# Editing an antibody against a Paenibacillus DUF7660 protein

The target is a DUF7660 domain-containing protein from Paenibacillus, or possibly one domain of it. The site combines a helical surface, rich in acidic and hydrophobic side chains, with nearby loops and the end of the chain.

Target sequence: MNPNDVSSKDELVAFLHTLRHDLTDNATSWENQTLESFLEAMAAWLNDSDDANSKTPTWSLLATSLLAGKAYE

The binder is an antibody Fv with a heavy chain (HC) and a light chain (LC).

Starting design: VH: QVQLQESGPGLVKPSQTLSLTCTVSAYSLLIGPGWNWIRQHPGKGLEWIGYITYSGSTNYNPSLKSRVTISRDTSKNQFSLKLSSVTAADTAVYYCARYGRAHRLKSWGQGTTLTVSS VL: DIQMTQSPSSLSASVGDRVTITCRASQNIGSSVAWYQQKPGKVPKPLIYSASILDSGVPSRFSGSGSGTDFTLTISSLQPEDVATYFCHQYYSYPTTFGAGTKLELK

Structure prediction before any mutation:
């Protein structure tokens, strides 16, 4: 599940399905298990990122932010 | 859950280059806003060396910038420190650490002692 | 660089005592302060971030306060397992910097 490999709409859709199955099958590995905490983590990660690459919207940035929703603490 | 582990030599001679590697498990290097190196000198506090981001961007402490390179190997989920031209002043415990929310250092490795001795 | 002046450098206290450790930044840093606990032979562990937010799993006897330049870590009732060195950390600007530490011992 490598967000840097997501470079198209179709790959993002596949990434989202992988992430959904991961929540179903591996919920205890998720730091943020509620929609509220997931969205808060995405926002916090985006706000904390001072990397120039986080300023340009790309499919991989969106995929990375979704993975951060799972795991950012 | 998230584990960071430093590896490298325990002893380095003056003028040589220190090379340390941090292996990250149960958390992806690809989403960290900052993967940090920090050192703790004997009888002194902690000093931030620098970081590398999820995208490969680096930021270094100006006091060390001319001697420091931080790099990553995303296929191995590892990031590394090279510190050139070491002296006895570089003797310290070296930690890798990741940022969590608000840039606090959420997860730390166990530390590896580096001694610079002729 | 922002200097973090931490005091006291060491203190001794008894179980049940209220312990206060302070940190002063050389400039206004808002609330961009974290506190870490380092037990002997162990790695630092985050306690507090954003000056006052308790990190997960940290006992409620720990609290943080302050904004601007003056910051305080408080242990409301000291326990034996709180023997450690405590560090403040500013992340307002790079390079991020740490206080020199406060070594807390039992009487």
């Amino acid at each position: 599940m490598n967000p840097n490999d997501v470079s198209s709409k179709d790959e993002l859709v596949a990434f989202l399905h992988t992430l959904r199955h991961d929540l179903t099958d591996n919920a205890t590995s998720w730091e943020n298990q509620t929609l509220e905490s997931f969205l808060e983590a995405m926002a916090a990660w985006l706000n904390d990122s001072d990397d120039a690459n986080s300023k340009t919207p790309t499919w991989s940035l969106l995929a990375t932010s979704l993975l951060a929703g799972k795991a950012y603490e | 859950q998230v584990q960071l582990q430093e590896s490298g030599p325990g002893l380095v001679k003056p003028s040589q280059t220190l090379s340390l590697t941090c292996t990250v498990s149960a958390y992806s290097l690809l989403i960290g806003p900052g993967w940090n190196w920090i050192r703790q000198h004997p009888g002194k506090g902690l000093e931030w060396i620098g970081y590398i981001t999820y995208s490969g961007s680096t930021n270094y402490n100006p006091s060390l910038k001319s001697r420091v390179t931080i790099s990553r190997d995303t296929s191995k989920n590892q990031f590394s420190l090279k510190l050139s031209s070491v002296t006895a002043a570089d003797t310290a415990v070296y930690y890798c650490a990741r940022y969590g929310r608000a840039h606090r250092l959420k997860s730390w490795g166990q530390g590896t002692t580096l001694t610079v001795s002729s | 660089d922002i200097q973090m002046t931490q005091s006291p450098s060491s203190l001794s206290a008894s179980v049940g005592d209220r312990v206060t450790i302070t940190c002063r930044a050389s400039q206004n840093i808002g609330s961009s302060v974290a506190w870490y606990q380092q037990k002997p032979g162990k790695v630092p562990k985050p306690l507090i971030y954003s000056a006052s937010i308790l990190d997960s799993g940290v006992p409620s006897r720990f609290s943080g306060s302050g904004s601007g330049t003056d910051f305080t870590l408080t242990i409301s009732s000291l326990q034996p397992e709180d023997v450690a060195t405590y560090f403040c950390h500013q992340y307002y600007s790079y390079p991020t910097t740490f206080g020199a530490g406060t070594k807390l011992e039992l009487k």

Numbering runs sequentially along each chain, and residues without HC or LC belong to the target. Each round edits the parent, the best design so far. Every structure, and every gain, loss or tie, is a computed estimate rather than a measurement.

## HC tyrosine 51 to phenylalanine, HC serine 57 to arginine

In CDR-H2, HC Tyr51 hydrogen-bonds to Asp50 and HC Ser57 to Asp51. What happens when they become phenylalanine and arginine?

The pair scores level with the parent, which stays. Phenylalanine, lacking the hydroxyl, loses Asp50, and HC Ser55 lets go of Asn53. Arginine forms a salt bridge with Asp51, so gains and losses may cancel.

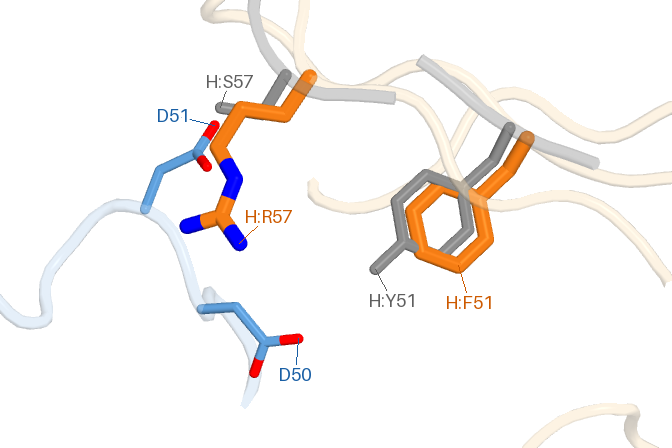
HC tyrosine 51 to phenylalanine and serine 57 to arginine beside Asp50 and Asp51, with old side chains gray, new ones orange and target residues blue. Each close-up shows one of several predicted models, with close polar atoms joined by dashes; the description keeps to bonds found in a majority of the models.

## HC arginine 104 to tyrosine

HC Arg104, in CDR-H3, hydrogen-bonds to the backbone of Glu73, the target's last residue. How does tyrosine fare there?

The calculation disfavors it. The variant has no reliable pose from which to read contacts, though a positive charge plausibly suits this acidic chain end.

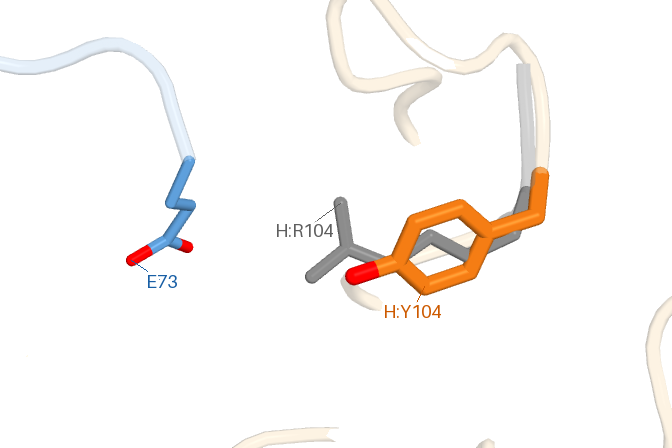
HC arginine 104 to tyrosine near Glu73, with the variant laid onto the parent's pose.

## HC tyrosine 54 to phenylalanine, HC alanine 102 to leucine

HC Tyr54 lies against Trp45, Asp51 and Thr64, while HC Ala102 bonds to Asp48 through its backbone. What do phenylalanine and leucine change?

The calculation finds little difference, and neither is kept. Phenylalanine retains the ring's contacts and adds Leu61. Leucine preserves the Asp48 bond, which needs no particular side chain.

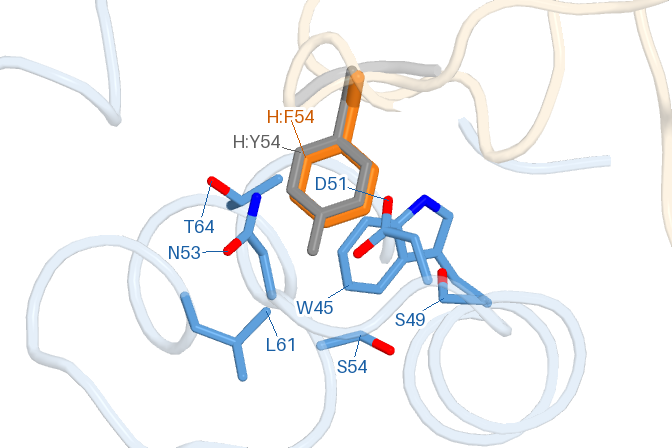
HC tyrosine 54 to phenylalanine among Trp45, Asp51, Leu61 and Thr64.

## HC histidine 103 to glutamate, HC arginine 104 to histidine

HC His103 rests against Asp48 and bonds to its backbone, and HC Arg104 bonds to the Glu73 backbone. What follows from glutamate and histidine in their places?

The combination is computed to be unfavorable, and its pose is uncertain. Making the loop more negative beside acidic residues is a likely cause, but neither edit is isolated.

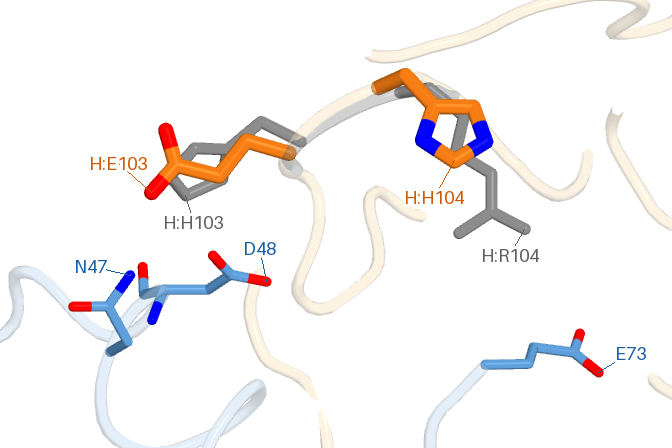
HC histidine 103 to glutamate and arginine 104 to histidine near Asn47, Asp48 and Glu73, laid onto the parent's pose.

## HC arginine 104 to tyrosine, HC lysine 106 to histidine

HC Lys106 only grazes Glu73, the partner of HC Arg104. What if tyrosine at HC 104 comes with histidine at HC 106?

This variant scores about even with the parent and is set aside. Neither new residue holds the target steadily. HC Arg101 gains hydrogen bonds to Tyr72 and Glu73, and HC Ile31 reaches Ala68, while other contacts lapse, including HC Tyr51 with Asp50. This rearrangement may offset the cost seen with tyrosine alone.

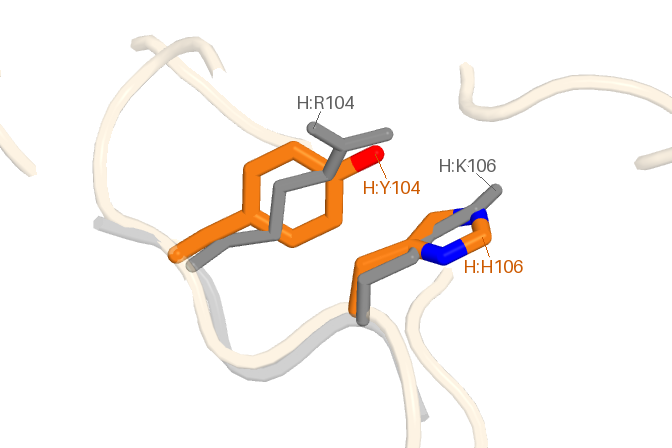
HC arginine 104 to tyrosine and lysine 106 to histidine, with the parent laid onto the new pose and no target residue near enough to draw.

## HC threonine 53 to serine, HC arginine 101 to lysine

HC Thr53 touches and hydrogen-bonds to Asp51. HC Arg101 forms a salt bridge with Glu40 and lies along Ala41, Ala44, Tyr72 and Glu73. How do serine and lysine compare?

Together they score above the parent and are carried forward. Serine only brushes Asp51. Lysine keeps the salt bridge and the same neighbors, adding a backbone hydrogen bond to Tyr72. Its slimmer tip may fit better, although the credit belongs to the pair.

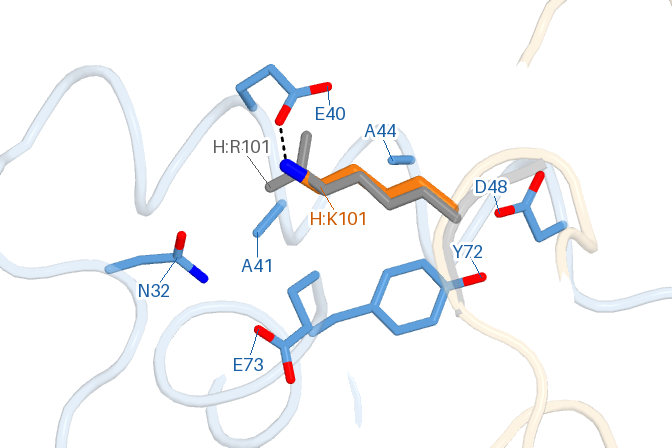
HC arginine 101 to lysine among Glu40, Ala41, Ala44, Tyr72 and Glu73.

## HC tyrosine 54 to leucine

In this parent, HC Tyr54 sits against Trp45 and Thr64. What does leucine do there?

It scores below the parent. Leucine gives up the ring's partners to touch Asp51 and bond to it through the backbone. HC Ser55 gains a backbone bond to Asp51, while HC Ser57 loses its bond and HC Pro33 shifts from Trp45 to Ser49. A purely hydrophobic side chain may be poorly placed against aspartate.

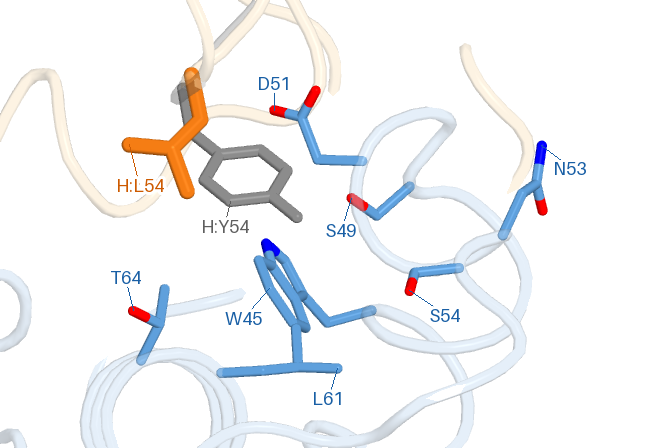
HC tyrosine 54 to leucine near Trp45, Asp51 and Thr64.

## HC glycine 100 to tryptophan

HC Gly100 hydrogen-bonds to Tyr72 through its backbone. What is the effect of tryptophan?

The edit is disfavored by the calculation. Tryptophan leaves Tyr72 to lie against Glu73 and bond to its backbone, while HC Arg98 and HC Lys106 lose their close fit with Glu73. The large ring probably crowds them.

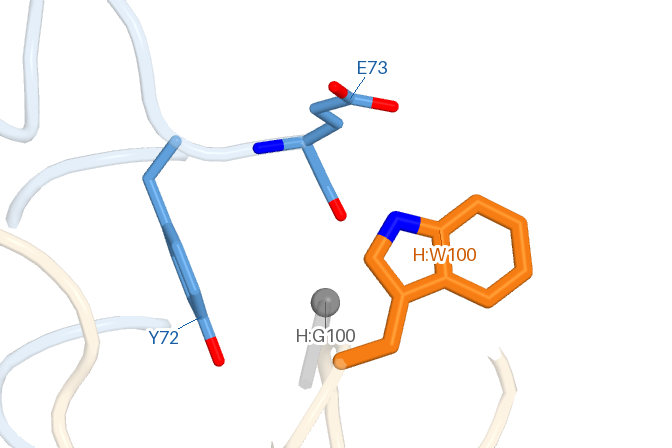
HC glycine 100 to tryptophan beside Tyr72 and Glu73.

## HC lysine 106 to tyrosine

HC Lys106 now rests against Glu73. How does tyrosine serve in its place?

It is computed to be unfavorable. Tyrosine still touches Glu73, so contacts alone do not explain the drop. Lost charge may contribute, although histidine here was tolerated in an earlier pair.

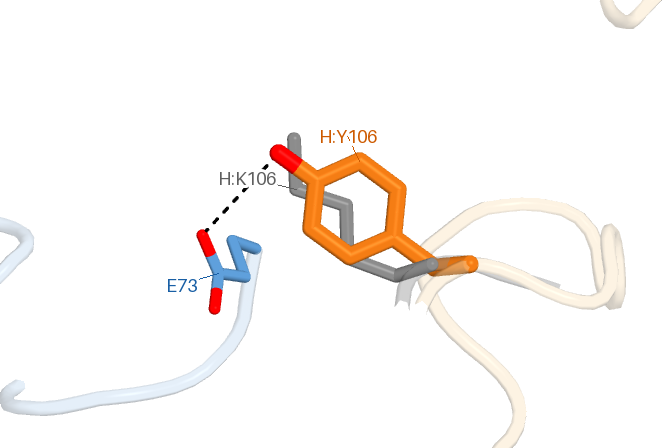
HC lysine 106 to tyrosine beside Glu73.

## HC tyrosine 54 to threonine, LC tyrosine 91 to alanine

HC Tyr54 contacts Trp45 and Thr64, whereas LC Tyr91, in CDR-L3, has no lasting target contact. What comes of threonine and alanine?

The calculation favors the pair, which becomes the parent. Threonine and HC Ser55 gain backbone bonds to Asp51, and HC Ser57 loses its bond. HC Ile31 reaches Ala68 and HC Pro33 reaches Ser49, while the alanine stays clear of the target. Leucine produced much the same shifts, so the difference may lie in threonine's polarity or an indirect LC effect.

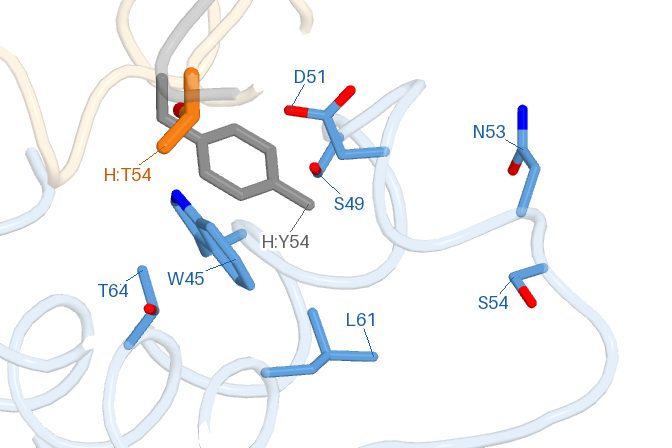
HC tyrosine 54 to threonine near Trp45, Ser49, Asp51 and Thr64.

## HC serine 57 to asparagine

HC Ser57 now makes only glancing contact with Asp51. What does the longer asparagine change?

The result is computed to be neutral, and serine stays. Asparagine hydrogen-bonds to Asp51, but an exposed bond may gain little over bonding to water.

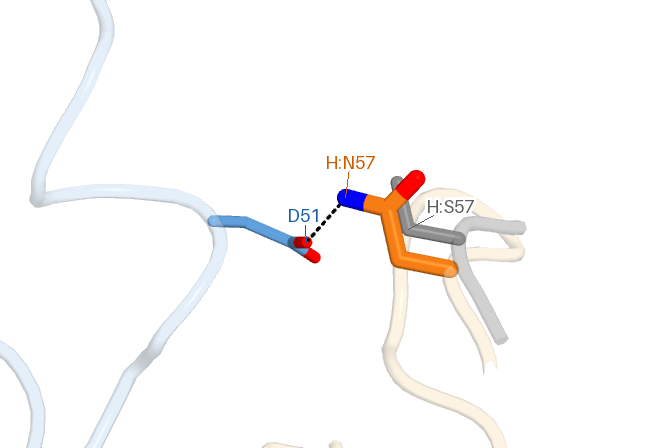
HC serine 57 to asparagine beside Asp51.

## HC leucine 30 to valine, HC arginine 104 to tyrosine

HC Leu30, in CDR-H1, touches Asn2 and Pro3, and HC Arg104 still bonds to the Glu73 backbone. How do valine and tyrosine fare together?

They score far below the parent. The shorter valine reaches only Pro3, tyrosine scarcely meets Glu73, and HC Lys101 loses Ala41. Loosening both ends of the target chain may compound the cost, but valine's share is unknown.

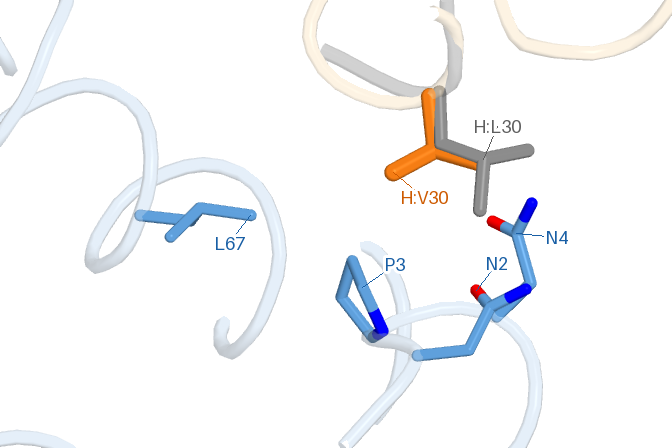
HC leucine 30 to valine near Asn2, Pro3, Asn4 and Leu67.

## HC tyrosine 27 to arginine, LC tyrosine 94 to threonine

HC Tyr27 leans on Ala71, and LC Tyr94 hydrogen-bonds to Asp50 in this parent. What happens with arginine and threonine?

The pair is disfavored. Arginine keeps Ala71, bonds to its backbone and adds a salt bridge with Glu31, but threonine falls short of Asp50. Losing that bond or either ring may outweigh the additions.

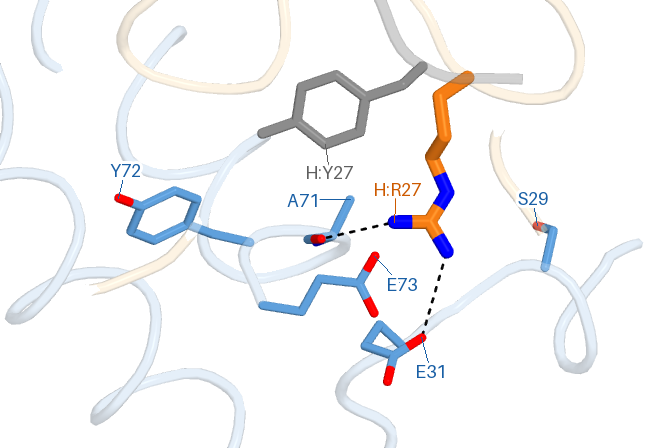
HC tyrosine 27 to arginine near Glu31, Ala71 and Tyr72.

## HC threonine 54 to glutamate

HC Thr54 bonds to Asp51 through its backbone. What does glutamate do in that spot?

It is computed to be favorable and is carried forward. Glutamate lies against Trp45 and Asp51 and hydrogen-bonds to Ser49, while HC Ser55 sits less snugly on Asp51. Reaching Trp45 with a polar tip for Ser49 apparently outweighs the nearby like charge of Asp51.

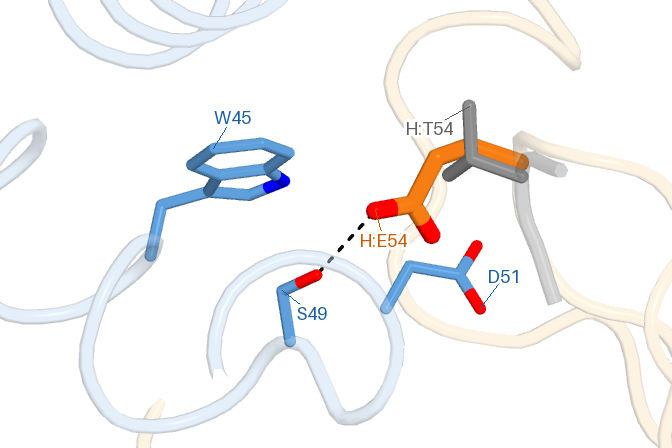
HC threonine 54 to glutamate among Trp45, Ser49 and Asp51.

## HC serine 57 to asparagine, with HC Glu54

HC Ser57 still only skims Asp51. How does asparagine fare in this parent?

It scores on a par with serine and is not kept. The Asp51 hydrogen bond forms again, suggesting that an extra bond here is worth little.

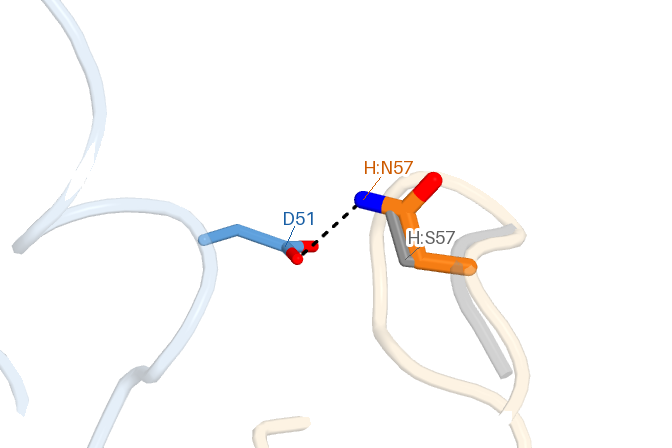
HC serine 57 to asparagine next to Asp51.

## HC serine 55 to tyrosine, HC glycine 100 to arginine

HC Ser55 bonds to Asp51 through both backbone and side chain, and HC Gly100 to Tyr72 through its backbone. What do tyrosine and arginine bring?

The calculation strongly disfavors them. Tyrosine touches Asn4, Asp51 and Asn53 but loses serine's bonds. Arginine trades Tyr72 for a salt bridge with Glu73, against which HC Arg98 no longer nestles. That echoes tryptophan at HC 100 and suggests crowding, though either edit could be responsible.

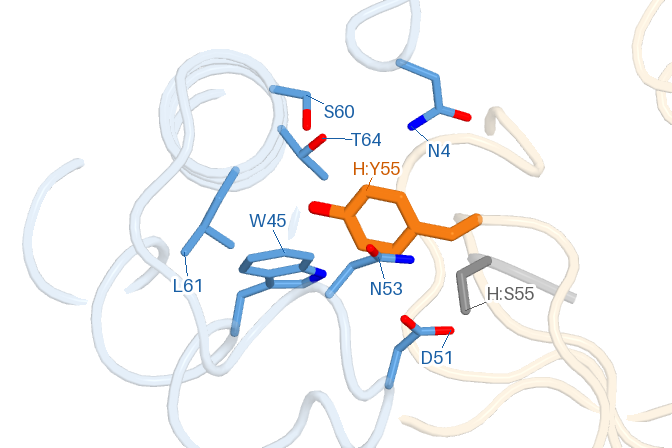
HC serine 55 to tyrosine near Asn4, Asp51 and Asn53.

## HC leucine 30 to isoleucine, HC histidine 103 to phenylalanine

HC Leu30 now touches just Pro3, while HC His103 contacts Asp48 and bonds to its backbone. What results from isoleucine and phenylalanine?

The pair is computed to be very unfavorable. Both keep their neighbors, but phenylalanine cannot make histidine's hydrogen bond. HC Pro33 loses Trp45 and Ser49, and HC Tyr51 loses Asp50, although new contacts form nearby. The missing polar group or isoleucine's branching may unsettle the fit.

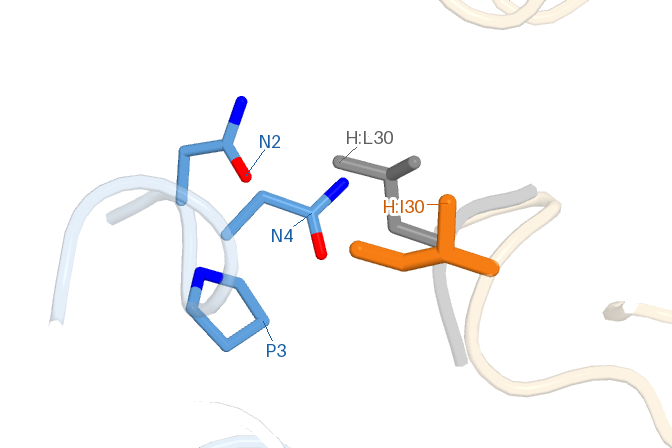
HC leucine 30 to isoleucine near Asn2, Pro3 and Asn4.

## The resulting design and what the target wants

The best design carries HC Ser53, HC Glu54, HC Lys101 and LC Ala91. It scores far above the start, with a confidently predicted interface.

Final design: VH: QVQLQESGPGLVKPSQTLSLTCTVSAYSLLIGPGWNWIRQHPGKGLEWIGYISESGSTNYNPSLKSRVTISRDTSKNQFSLKLSSVTAADTAVYYCARYGKAHRLKSWGQGTTLTVSS VL: DIQMTQSPSSLSASVGDRVTITCRASQNIGSSVAWYQQKPGKVPKPLIYSASILDSGVPSRFSGSGSGTDFTLTISSLQPEDVATYFCHQAYSYPTTFGAGTKLELK

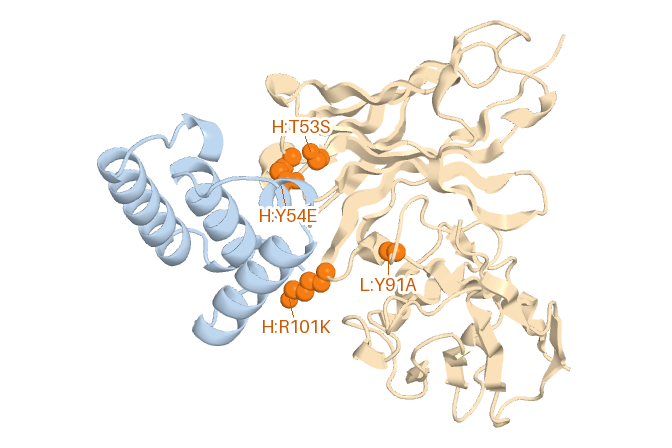
The whole final complex, with the target pale blue, the binder pale orange and side chains that differ from the start as orange spheres.

The predictions favor a positively charged CDR-H3, with HC Lys101 at Glu40 and HC Arg98, Arg104 and Lys106 around Glu73. They also favor keeping HC Gly100 against Tyr72 and the hydrogen-bonding HC His103 at Asp48.

Around Ser49, Asp50 and Asp51, the modelled preference is for polar partners: serines at HC 53 and 55, glutamate at HC 54, and tyrosines at HC 51 and LC 94. HC 57 is permissive. HC Tyr27, Leu30, Ile31 and Pro33 supply hydrophobic contact across Pro3, Trp45, Leu67, Ala68, Ala71 and Tyr72.

The calculations discourage bulk at HC 100, leucine at HC 54 and a lone tyrosine edit at HC 104 or 106. On the weaker evidence of paired edits, they also discourage replacing HC Leu30, Ser55 or His103. An added salt bridge or hydrogen bond does not by itself ensure better predicted binding.